Side-chain substitutions in a minibinder against ribonuclease VapC

The target is ribonuclease VapC from Halobacteria.

Target sequence: MSDEYVFDTEAIIAYLYKEPGHEVVADLLDQVFSGETDGVLTETNASEVFYLVARFEGVDDAPTDASLREADRDIRALERQGLELEAADWRLAAEVKADGSISLADAYAVALAHERDATLVAGADDDFDELPIEVDLDRFRNHGV

Starting binder sequence: GPEEEAKNAEILRRFRMYLFFKLDKPPEKLKRIAYDYVRRYASDFTPKAIAKMKELIEEFARR

This is the structural model for those sequences.
Amino acid sequence: MSDEYVFDTEAIIAYLYKEPGHEVVADLLDQVFSGETDGVLTETNASEVFYLVARFEGVDDAPTDASLREADRDIRALERQGLELEAADWRLAAEVKADGSISLADAYAVALAHERDATLVAGADDDFDELPIEVDLDRFRNHGV
Amino acid sequence: GPEEEAKNAEILRRFRMYLFFKLDKPPEKLKRIAYDYVRRYASDFTPKAIAKMKELIEEFARR
């Protein structure tokens, strides 16, 4: 059991856009924002959240000056409230990516969670089923299912 | 009513972002994942919203 969380891209997007399962992520982030628990987002996952928001809120799936500022504001707001932005070990992330089918960004989240003995907060995707290293998973969309 | 239609519109906007996140996947994998998502959370949606969500899945798979 860990008192530190690493959030993947899908968790943060679900939080920002109130997708199914967002209440679970919101409760965990409330613990982070209050200082009860440590929470981390890798710089790689932050970049992915950023470009997805910037494209989605842009025009014809392309970023605009306004959508770039919105994406920046979303990430800065999380950081200001206490979500840490950290680099993961790129070498370990590369090993995780080479071994399986998860995205590169998720491989970084896995690497950081392993290194910090933290719980990885992730979606229900089966990409996390056969990881080459030990990671505690909280599949936030599996709560109540 | 107008309240239900507003709720359905918000559901569809959130689902569009979910699909947008999945665009890096091959179309057949995107469809499988997205239909699974709709099935898993069907009780959170109305039949009208589900029908529109299925239309969106097919639209995004053609992108």

All structures here are computed rather than measured, as is every verdict on whether a substitution strengthens, weakens or preserves binding.

1. The binder mutant Tyr18→Glu/Arg63→Lys is predicted to bind worse than the starting design. In the binder's first helix, Tyr18 rests against target Arg141 and makes a backbone hydrogen bond to target Glu19, while the terminal Arg63 pairs with target Asp61. The mutant cannot be placed reliably, so its contacts are unknown. Trading a ring for a carboxylate near target Glu19 may be the problem, though the two substitutions cannot be separated. The starting design remains the current lead.

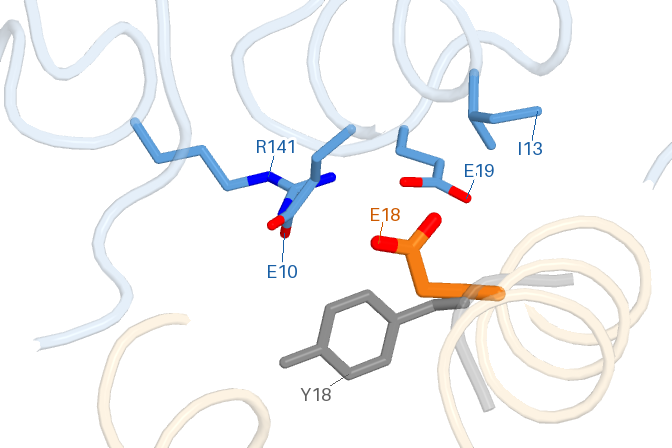
Tyr18→Glu laid onto the earlier design's pose, with the old side chain gray, the new one orange, and target Glu10, Ile13, Glu19 and Arg141 blue. Here and below, any dashes link polar atoms that lie close in one sampled model; only those that persist from model to model count as bonds in the text.

2. With Phe20→Val, the modelled interaction gets weaker. The binder's Phe20 extends from the first helix to target Leu52, Arg55, Phe56 and Asp61. No dependable pose emerges with valine, but its short, branched side chain probably cannot span the surface that the ring covers. Phenylalanine stays.

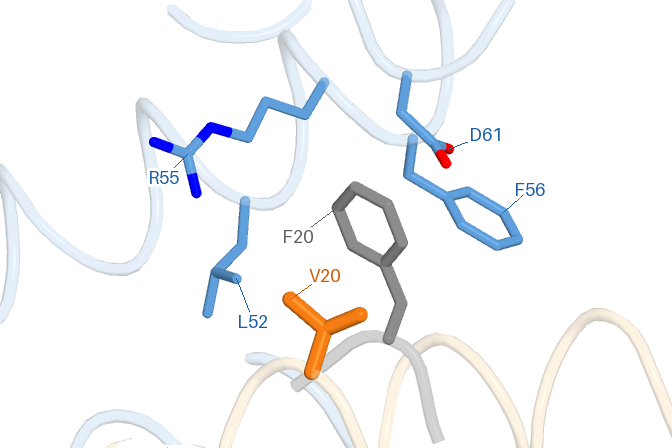
Phe20→Val beside target Leu52, Arg55, Phe56 and Asp61.

3. Ile33→Leu is predicted to bind more tightly. Neither side chain makes a lasting target contact from this site in the binder's second helix. Salt bridges appear elsewhere, joining binder Arg16, Lys29 and Arg32 to target Asp61, Asp125 and Asp126, respectively. Any effect is presumably indirect, perhaps through how the binder's helices settle together. This mutant becomes the current lead.

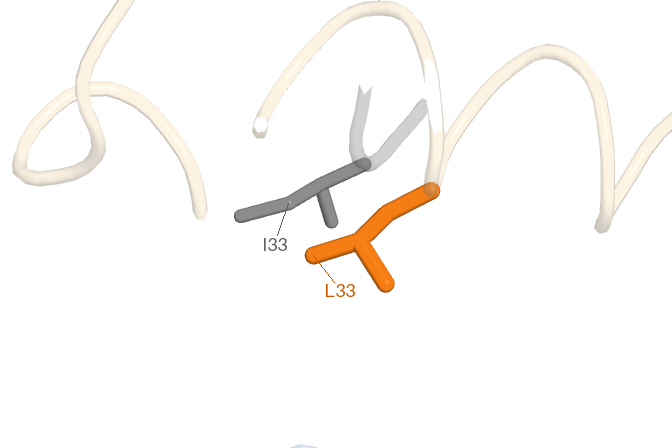
Ile33→Leu, with no target residue near enough to be drawn.

4. Arg13→Ala/Phe21→Trp is predicted to bind more weakly and is set aside. In the current lead, Arg13 lies against target Phe56 and forms a salt bridge with target Glu57, while Phe21 meets target Thr9, Glu10 and Leu52. Alanine cannot keep that salt bridge, and tryptophan may be too bulky for its site. Either could matter, and the mutant's placement is too uncertain to tell.

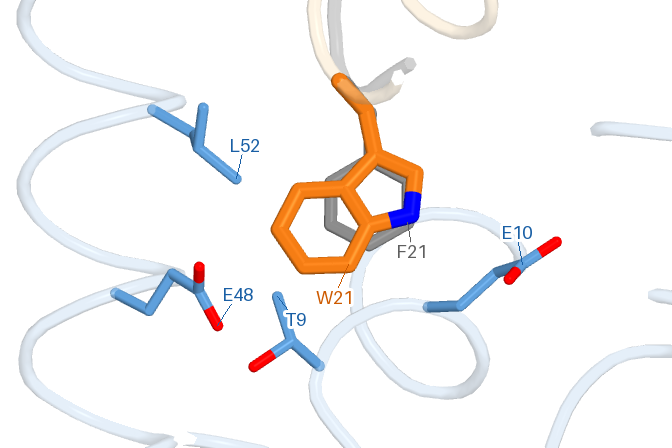
Phe21→Trp among target Thr9, Glu10, Glu48 and Leu52.

5. Tyr18→Phe/Arg32→Gly leaves predicted binding about the same. Binder Phe18 keeps the backbone hydrogen bond to target Glu19 and lies against both that residue and target Arg141, suggesting that the tyrosine hydroxyl is dispensable. Glycine gives up the salt bridge to target Asp126, and the one between binder Arg16 and target Asp61 also goes, with no evident net cost. The current lead is unchanged.

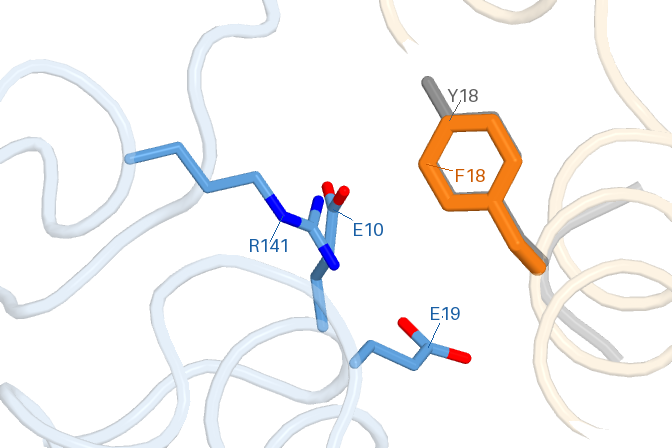
Tyr18→Phe with target Glu10, Glu19 and Arg141.

6. The modelled interaction gets weaker with Arg14→Leu, which is not kept. Arg14, in the binder's first helix, leans on target Lys18. Removing a positive charge beside a lysine might sound helpful, but the mutant finds no convincing pose. A branched hydrocarbon may be a poor match for this charged target loop.

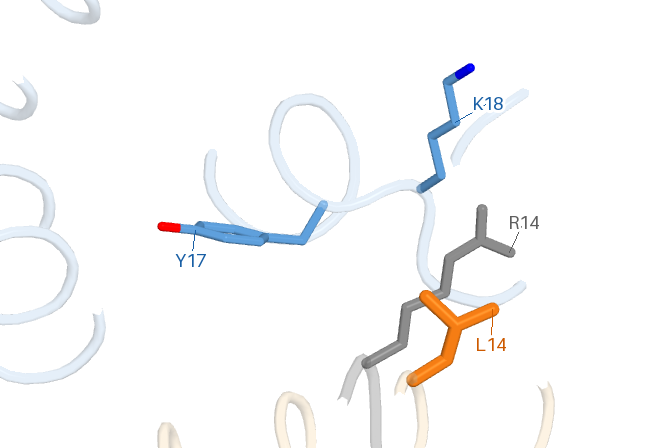
Arg14→Leu next to target Tyr17 and Lys18.

7. Phe21→Asn/Lys25→Arg is predicted to bind better. Binder Asn21 still touches target Leu52 but gives up the ring's contacts with target Thr9 and Glu10. In the binder's loop, Arg25 pairs with target Asp125, where lysine also reaches target Asp127, and the bridge from binder Arg16 to target Asp61 disappears. These losses do not explain the gain, although a smaller polar residue may sit more comfortably near target Glu10. Both substitutions enter the current lead.

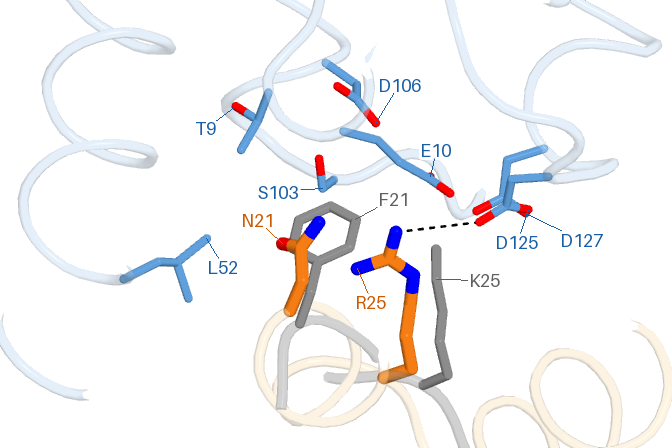
Phe21→Asn/Lys25→Arg with target Thr9, Glu10, Leu52, Ser103, Asp106, Asp125 and Asp127.

8. Met17→Tyr/Lys29→His is predicted to bind far worse and is dropped. Binder Met17 nestles among target Ile13, Tyr17 and Phe56, and binder Lys29 bridges to target Asp125 and Asp127. The mutant has no trustworthy pose. A rigid ring may not fit where flexible methionine does, and the shorter, mostly neutral histidine is a poor replacement for lysine in a salt bridge.

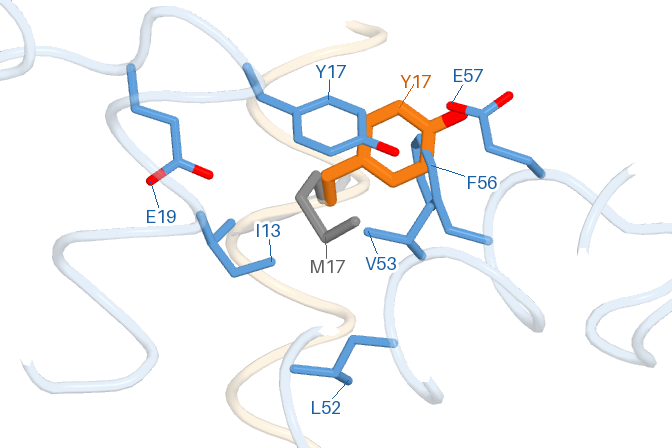
Met17→Tyr laid onto the earlier design's pose, near target Ile13, Tyr17, Leu52, Val53 and Phe56.

9. For Arg13→Pro/Asn21→Leu, the modelled interaction gets weaker. Binder Pro13 only grazes target Phe56 and loses the salt bridge to target Glu57, while binder Leu21 reaches target Thr9 and Glu10 as well as Leu52. Target Asp125 also exchanges binder Lys29 for Lys22 as a partner. Proline inside a helix is a natural suspect because it lacks a backbone hydrogen-bond donor, but leucine may contribute too. Neither is carried forward.

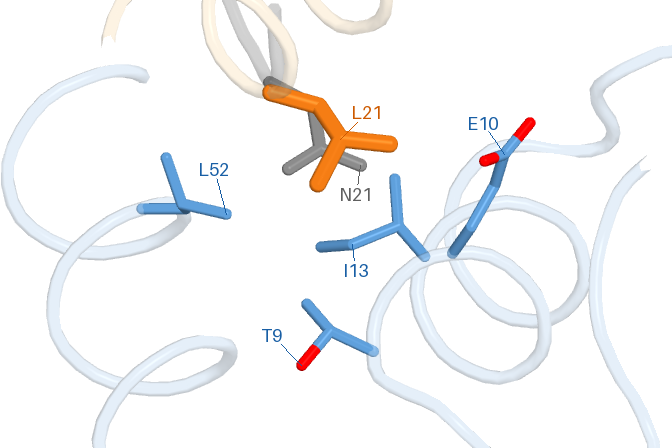
Asn21→Leu beside target Thr9, Glu10, Ile13 and Leu52.

10. Met17→Arg is predicted to bind much more weakly. This single substitution isolates the binder residue that sits against target Ile13, Tyr17 and Phe56. No reliable complex is obtained, plausibly because burying a charge among those hydrophobic side chains is costly. The current lead keeps methionine.

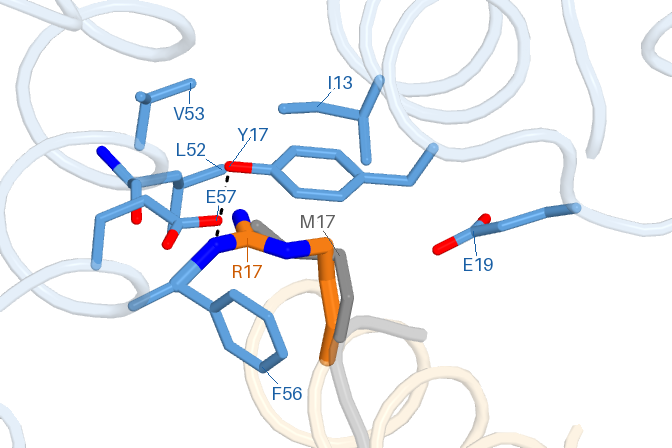
Met17→Arg with target Ile13, Tyr17, Glu19, Leu52, Val53, Phe56 and Glu57.

11. With Arg40→Thr, the modelled interaction gets stronger. Arg40, in the binder's second helix, hydrogen-bonds to target Asn142, whereas threonine merely brushes target His143. Binder Lys29 gains a salt bridge to target Asp126, and binder Tyr41 loses its hydrogen bond to the backbone of target Arg141. The contacts offer no clear explanation, though a shorter side chain may leave more room for the target's C-terminal tail. Thr40 joins the current lead.

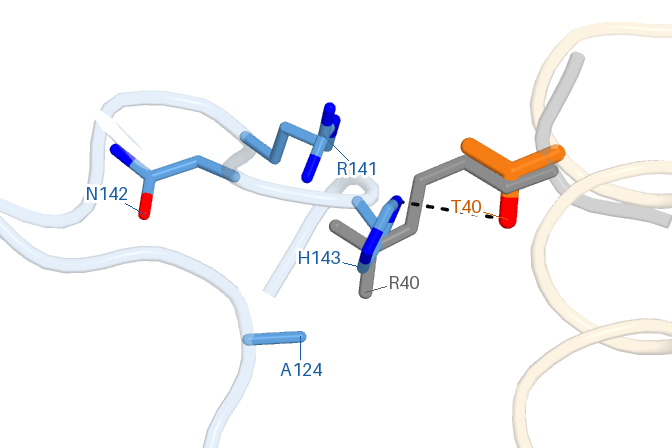
Arg40→Thr near target Ala124, Arg141, Asn142 and His143.

12. Arg14→Ala/Asn21→Thr is predicted to bind far more tightly. Binder Arg14 touches target Lys18 and hydrogen-bonds to its backbone, while alanine sits against target Glu19 instead. Binder Thr21 retains the contact with target Leu52. Elsewhere, binder Met17 now reaches target Val53, and a close approach of like charges between binder Asp24 and target Glu48 is gone. The two compact residues may let the first helix seat more snugly, but neither can be credited alone. This mutant becomes the current lead.

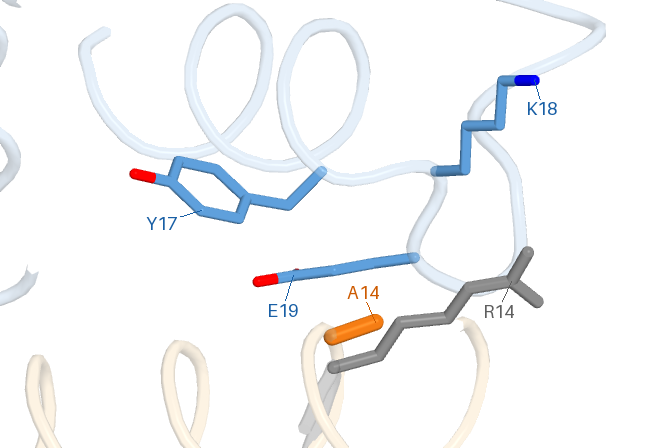
Arg14→Ala alongside target Tyr17, Lys18 and Glu19.

13. The modelled interaction gets much weaker with Arg25→Gly/Tyr41→Ser, so the current lead stands. Binder Arg25 pairs with target Asp125, while binder Tyr41 lies against target Pro20, Arg141 and Val145 and hydrogen-bonds to the backbone of target Asn142. The mutant cannot be positioned with confidence. Glycine removes the charge and may loosen the binder's loop, and serine is probably too small to replace the ring.

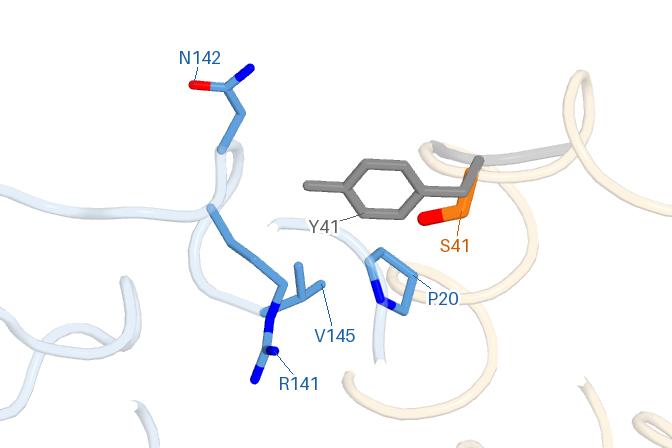
Tyr41→Ser laid onto the earlier design's pose, with target Pro20, Arg141, Asn142 and Val145.

14. Ala14→Arg/Met17→Leu is predicted to bind far worse and is discarded. Binder Arg14 only skims target Tyr17, Lys18 and Glu19. Binder Leu17 holds on to target Ile13, Tyr17 and Phe56 but misses Leu52 and Val53, which methionine reaches. Binder Arg13 and Tyr18 also lose their packing against target Tyr17 and Glu19, respectively. The pattern suggests a less closely seated helix, for which new salt bridges from binder Arg16 and Arg32 to target Asp61 and Asp126 do not compensate.

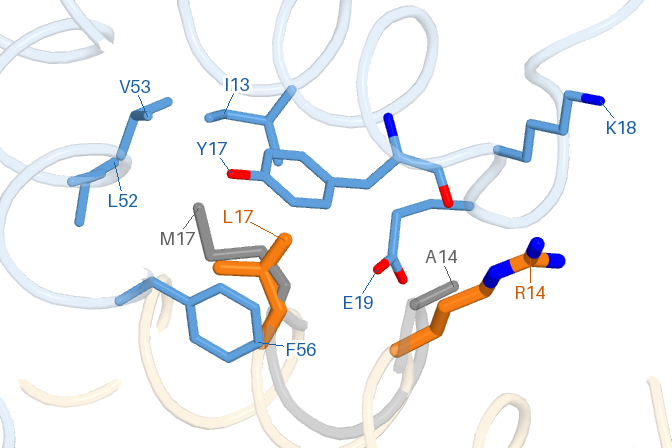
Ala14→Arg/Met17→Leu with target Ile13, Tyr17, Lys18, Glu19, Leu52, Val53 and Phe56.

15. Asp36→Met is predicted to bind about as well as the current lead. From the binder's second helix, aspartate makes only glancing contact with target Val145, whereas methionine rests against target His143 and Val145. Extra packing at the very end of the target chain may be worth little if that tail is mobile. The substitution is not adopted.

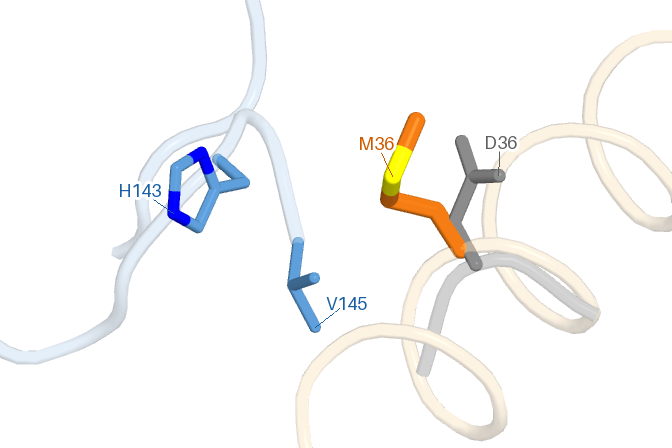
Asp36→Met beside target His143 and Val145.

16. Lys29→Arg leaves the modelled interaction essentially unchanged. The binder's lysine now hardly reaches target Asp127, while arginine hydrogen-bonds to the backbone of target Asp125. Binder Tyr18 and Lys22 gain contacts with that aspartate too, but binder Arg25 loses its salt bridge to it, and binder Tyr37 parts from target Val145. This looks like an even exchange of contacts, mostly around the target's acidic loop, and lysine stays.

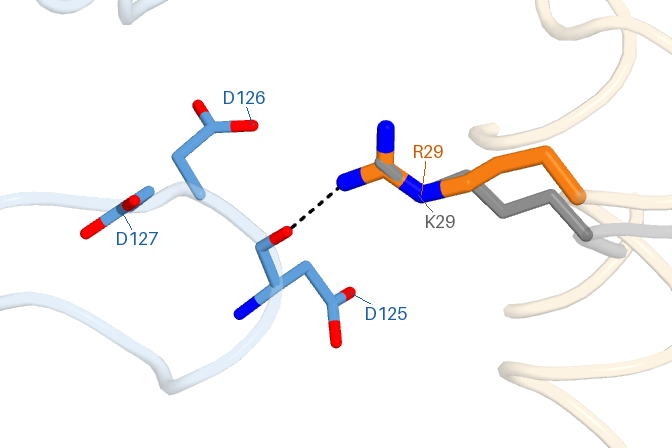
Lys29→Arg near target Asp125, Asp126 and Asp127.

17. With Tyr41→Phe, predicted binding holds roughly steady. The binder's ring still meets target Pro20 and Arg141, but loses target Val145 and the hydrogen bond to the backbone of target Asn142. Target Val145 also trades binder Tyr37 for Thr40. The ring therefore seems to do the useful work here, with little owed to the hydroxyl. The current lead retains tyrosine.

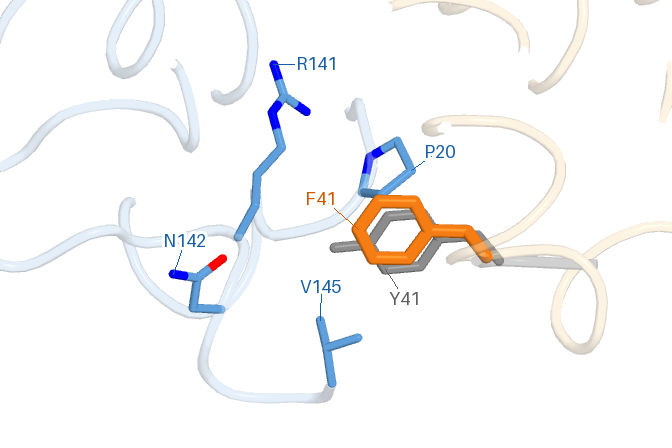
Tyr41→Phe with target Pro20, Arg141, Asn142 and Val145.

18. Met17→Tyr/Tyr18→Asp is predicted to bind far more weakly. In the current lead, Met17 contacts target Ile13, Tyr17, Leu52, Val53 and Phe56, and the binder's Tyr18 lies against target Glu19 and Arg141. With no credible pose for the mutant, the causes can only be inferred: tyrosine may crowd the hydrophobic site, while aspartate removes a ring and brings negative charge near target Glu19. Neither substitution is kept.

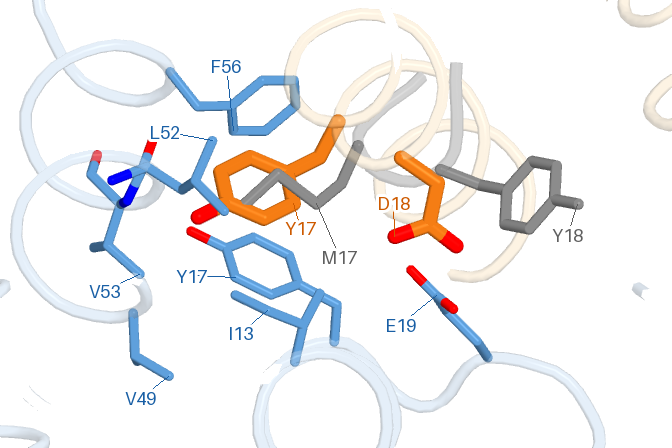
Met17→Tyr/Tyr18→Asp laid onto the earlier design's pose, among target Ile13, Tyr17, Glu19, Val49, Leu52, Val53 and Phe56.

19. With Ala14→Arg/Phe20→Met, the modelled interaction gets much weaker. Binder Arg14 touches target Lys18 instead of Glu19, and binder Met20 keeps target Arg55, Phe56 and Asp61 but loses Leu52. Binder Met17, Tyr18 and Tyr41 lose packing against target Val53, Glu19 and Arg141, respectively, and binder Asp24 again approaches target Glu48. Binder Arg16 gains a salt bridge to target Asp61 and binder Thr21 a contact with target Ile13, apparently too little to compensate. The resemblance to mutant 14 suggests that arginine unseats the helix, though both mutants carry a second substitution. The current lead is retained.

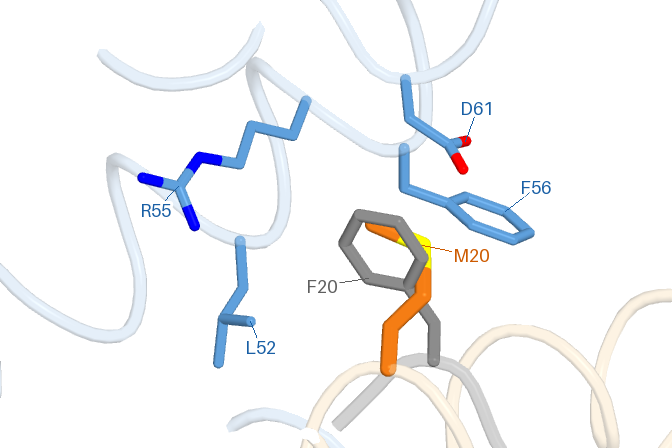
Phe20→Met against target Leu52, Arg55, Phe56 and Asp61.

The best design overall is mutant 12, which differs from the starting binder by Arg14→Ala/Phe21→Thr/Lys25→Arg/Ile33→Leu/Arg40→Thr. It is predicted to bind far better than the start, and its interface is modelled with confidence.

Final binder sequence: GPEEEAKNAEILRAFRMYLFTKLDRPPEKLKRLAYDYVRTYASDFTPKAIAKMKELIEEFARR

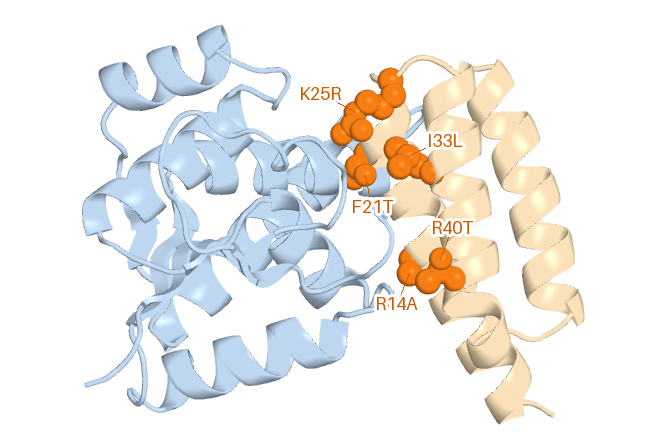
The whole final complex, with the target pale blue, the binder pale orange and the side chains that differ from the start as orange spheres.

Against this target, the predictions favor a binder helix that fits closely onto the hydrophobic surface of target Ile13, Tyr17, Leu52, Val53 and Phe56. The binder's central positions are 17, best served by flexible, unbranched methionine, and 20, best served by phenylalanine. Beside them, compact residues are favored, alanine at 14 and threonine at 21, although their benefit is seen only as a pair. Aromatic rings at binder positions 18 and 41 cover target Glu19, Pro20 and Arg141, and tyrosine and phenylalanine appear about equally suitable.

Around that core, the favored design matches charges: binder Arg13 with target Glu57, binder Lys22 with target Glu10 and Asp125, binder Arg25 with target Asp125, binder Arg63 with target Asp61, and binder Glu10 with target Lys18. None of these pairs is tested alone. Leucine at binder position 33 and threonine at 40 each improve predicted binding despite little or no target contact, whereas added contacts from positions 29 and 36 bring no net gain.

The predictions argue most directly against arginine at binder position 17, valine at 20 and leucine at 14. With less certainty, since the evidence comes from paired substitutions, they also disfavor tyrosine or leucine at 17, methionine at 20, acidic residues at 18, arginine at 14, large hydrophobic residues at 21, alanine or proline at 13, glycine at 25 and serine at 41.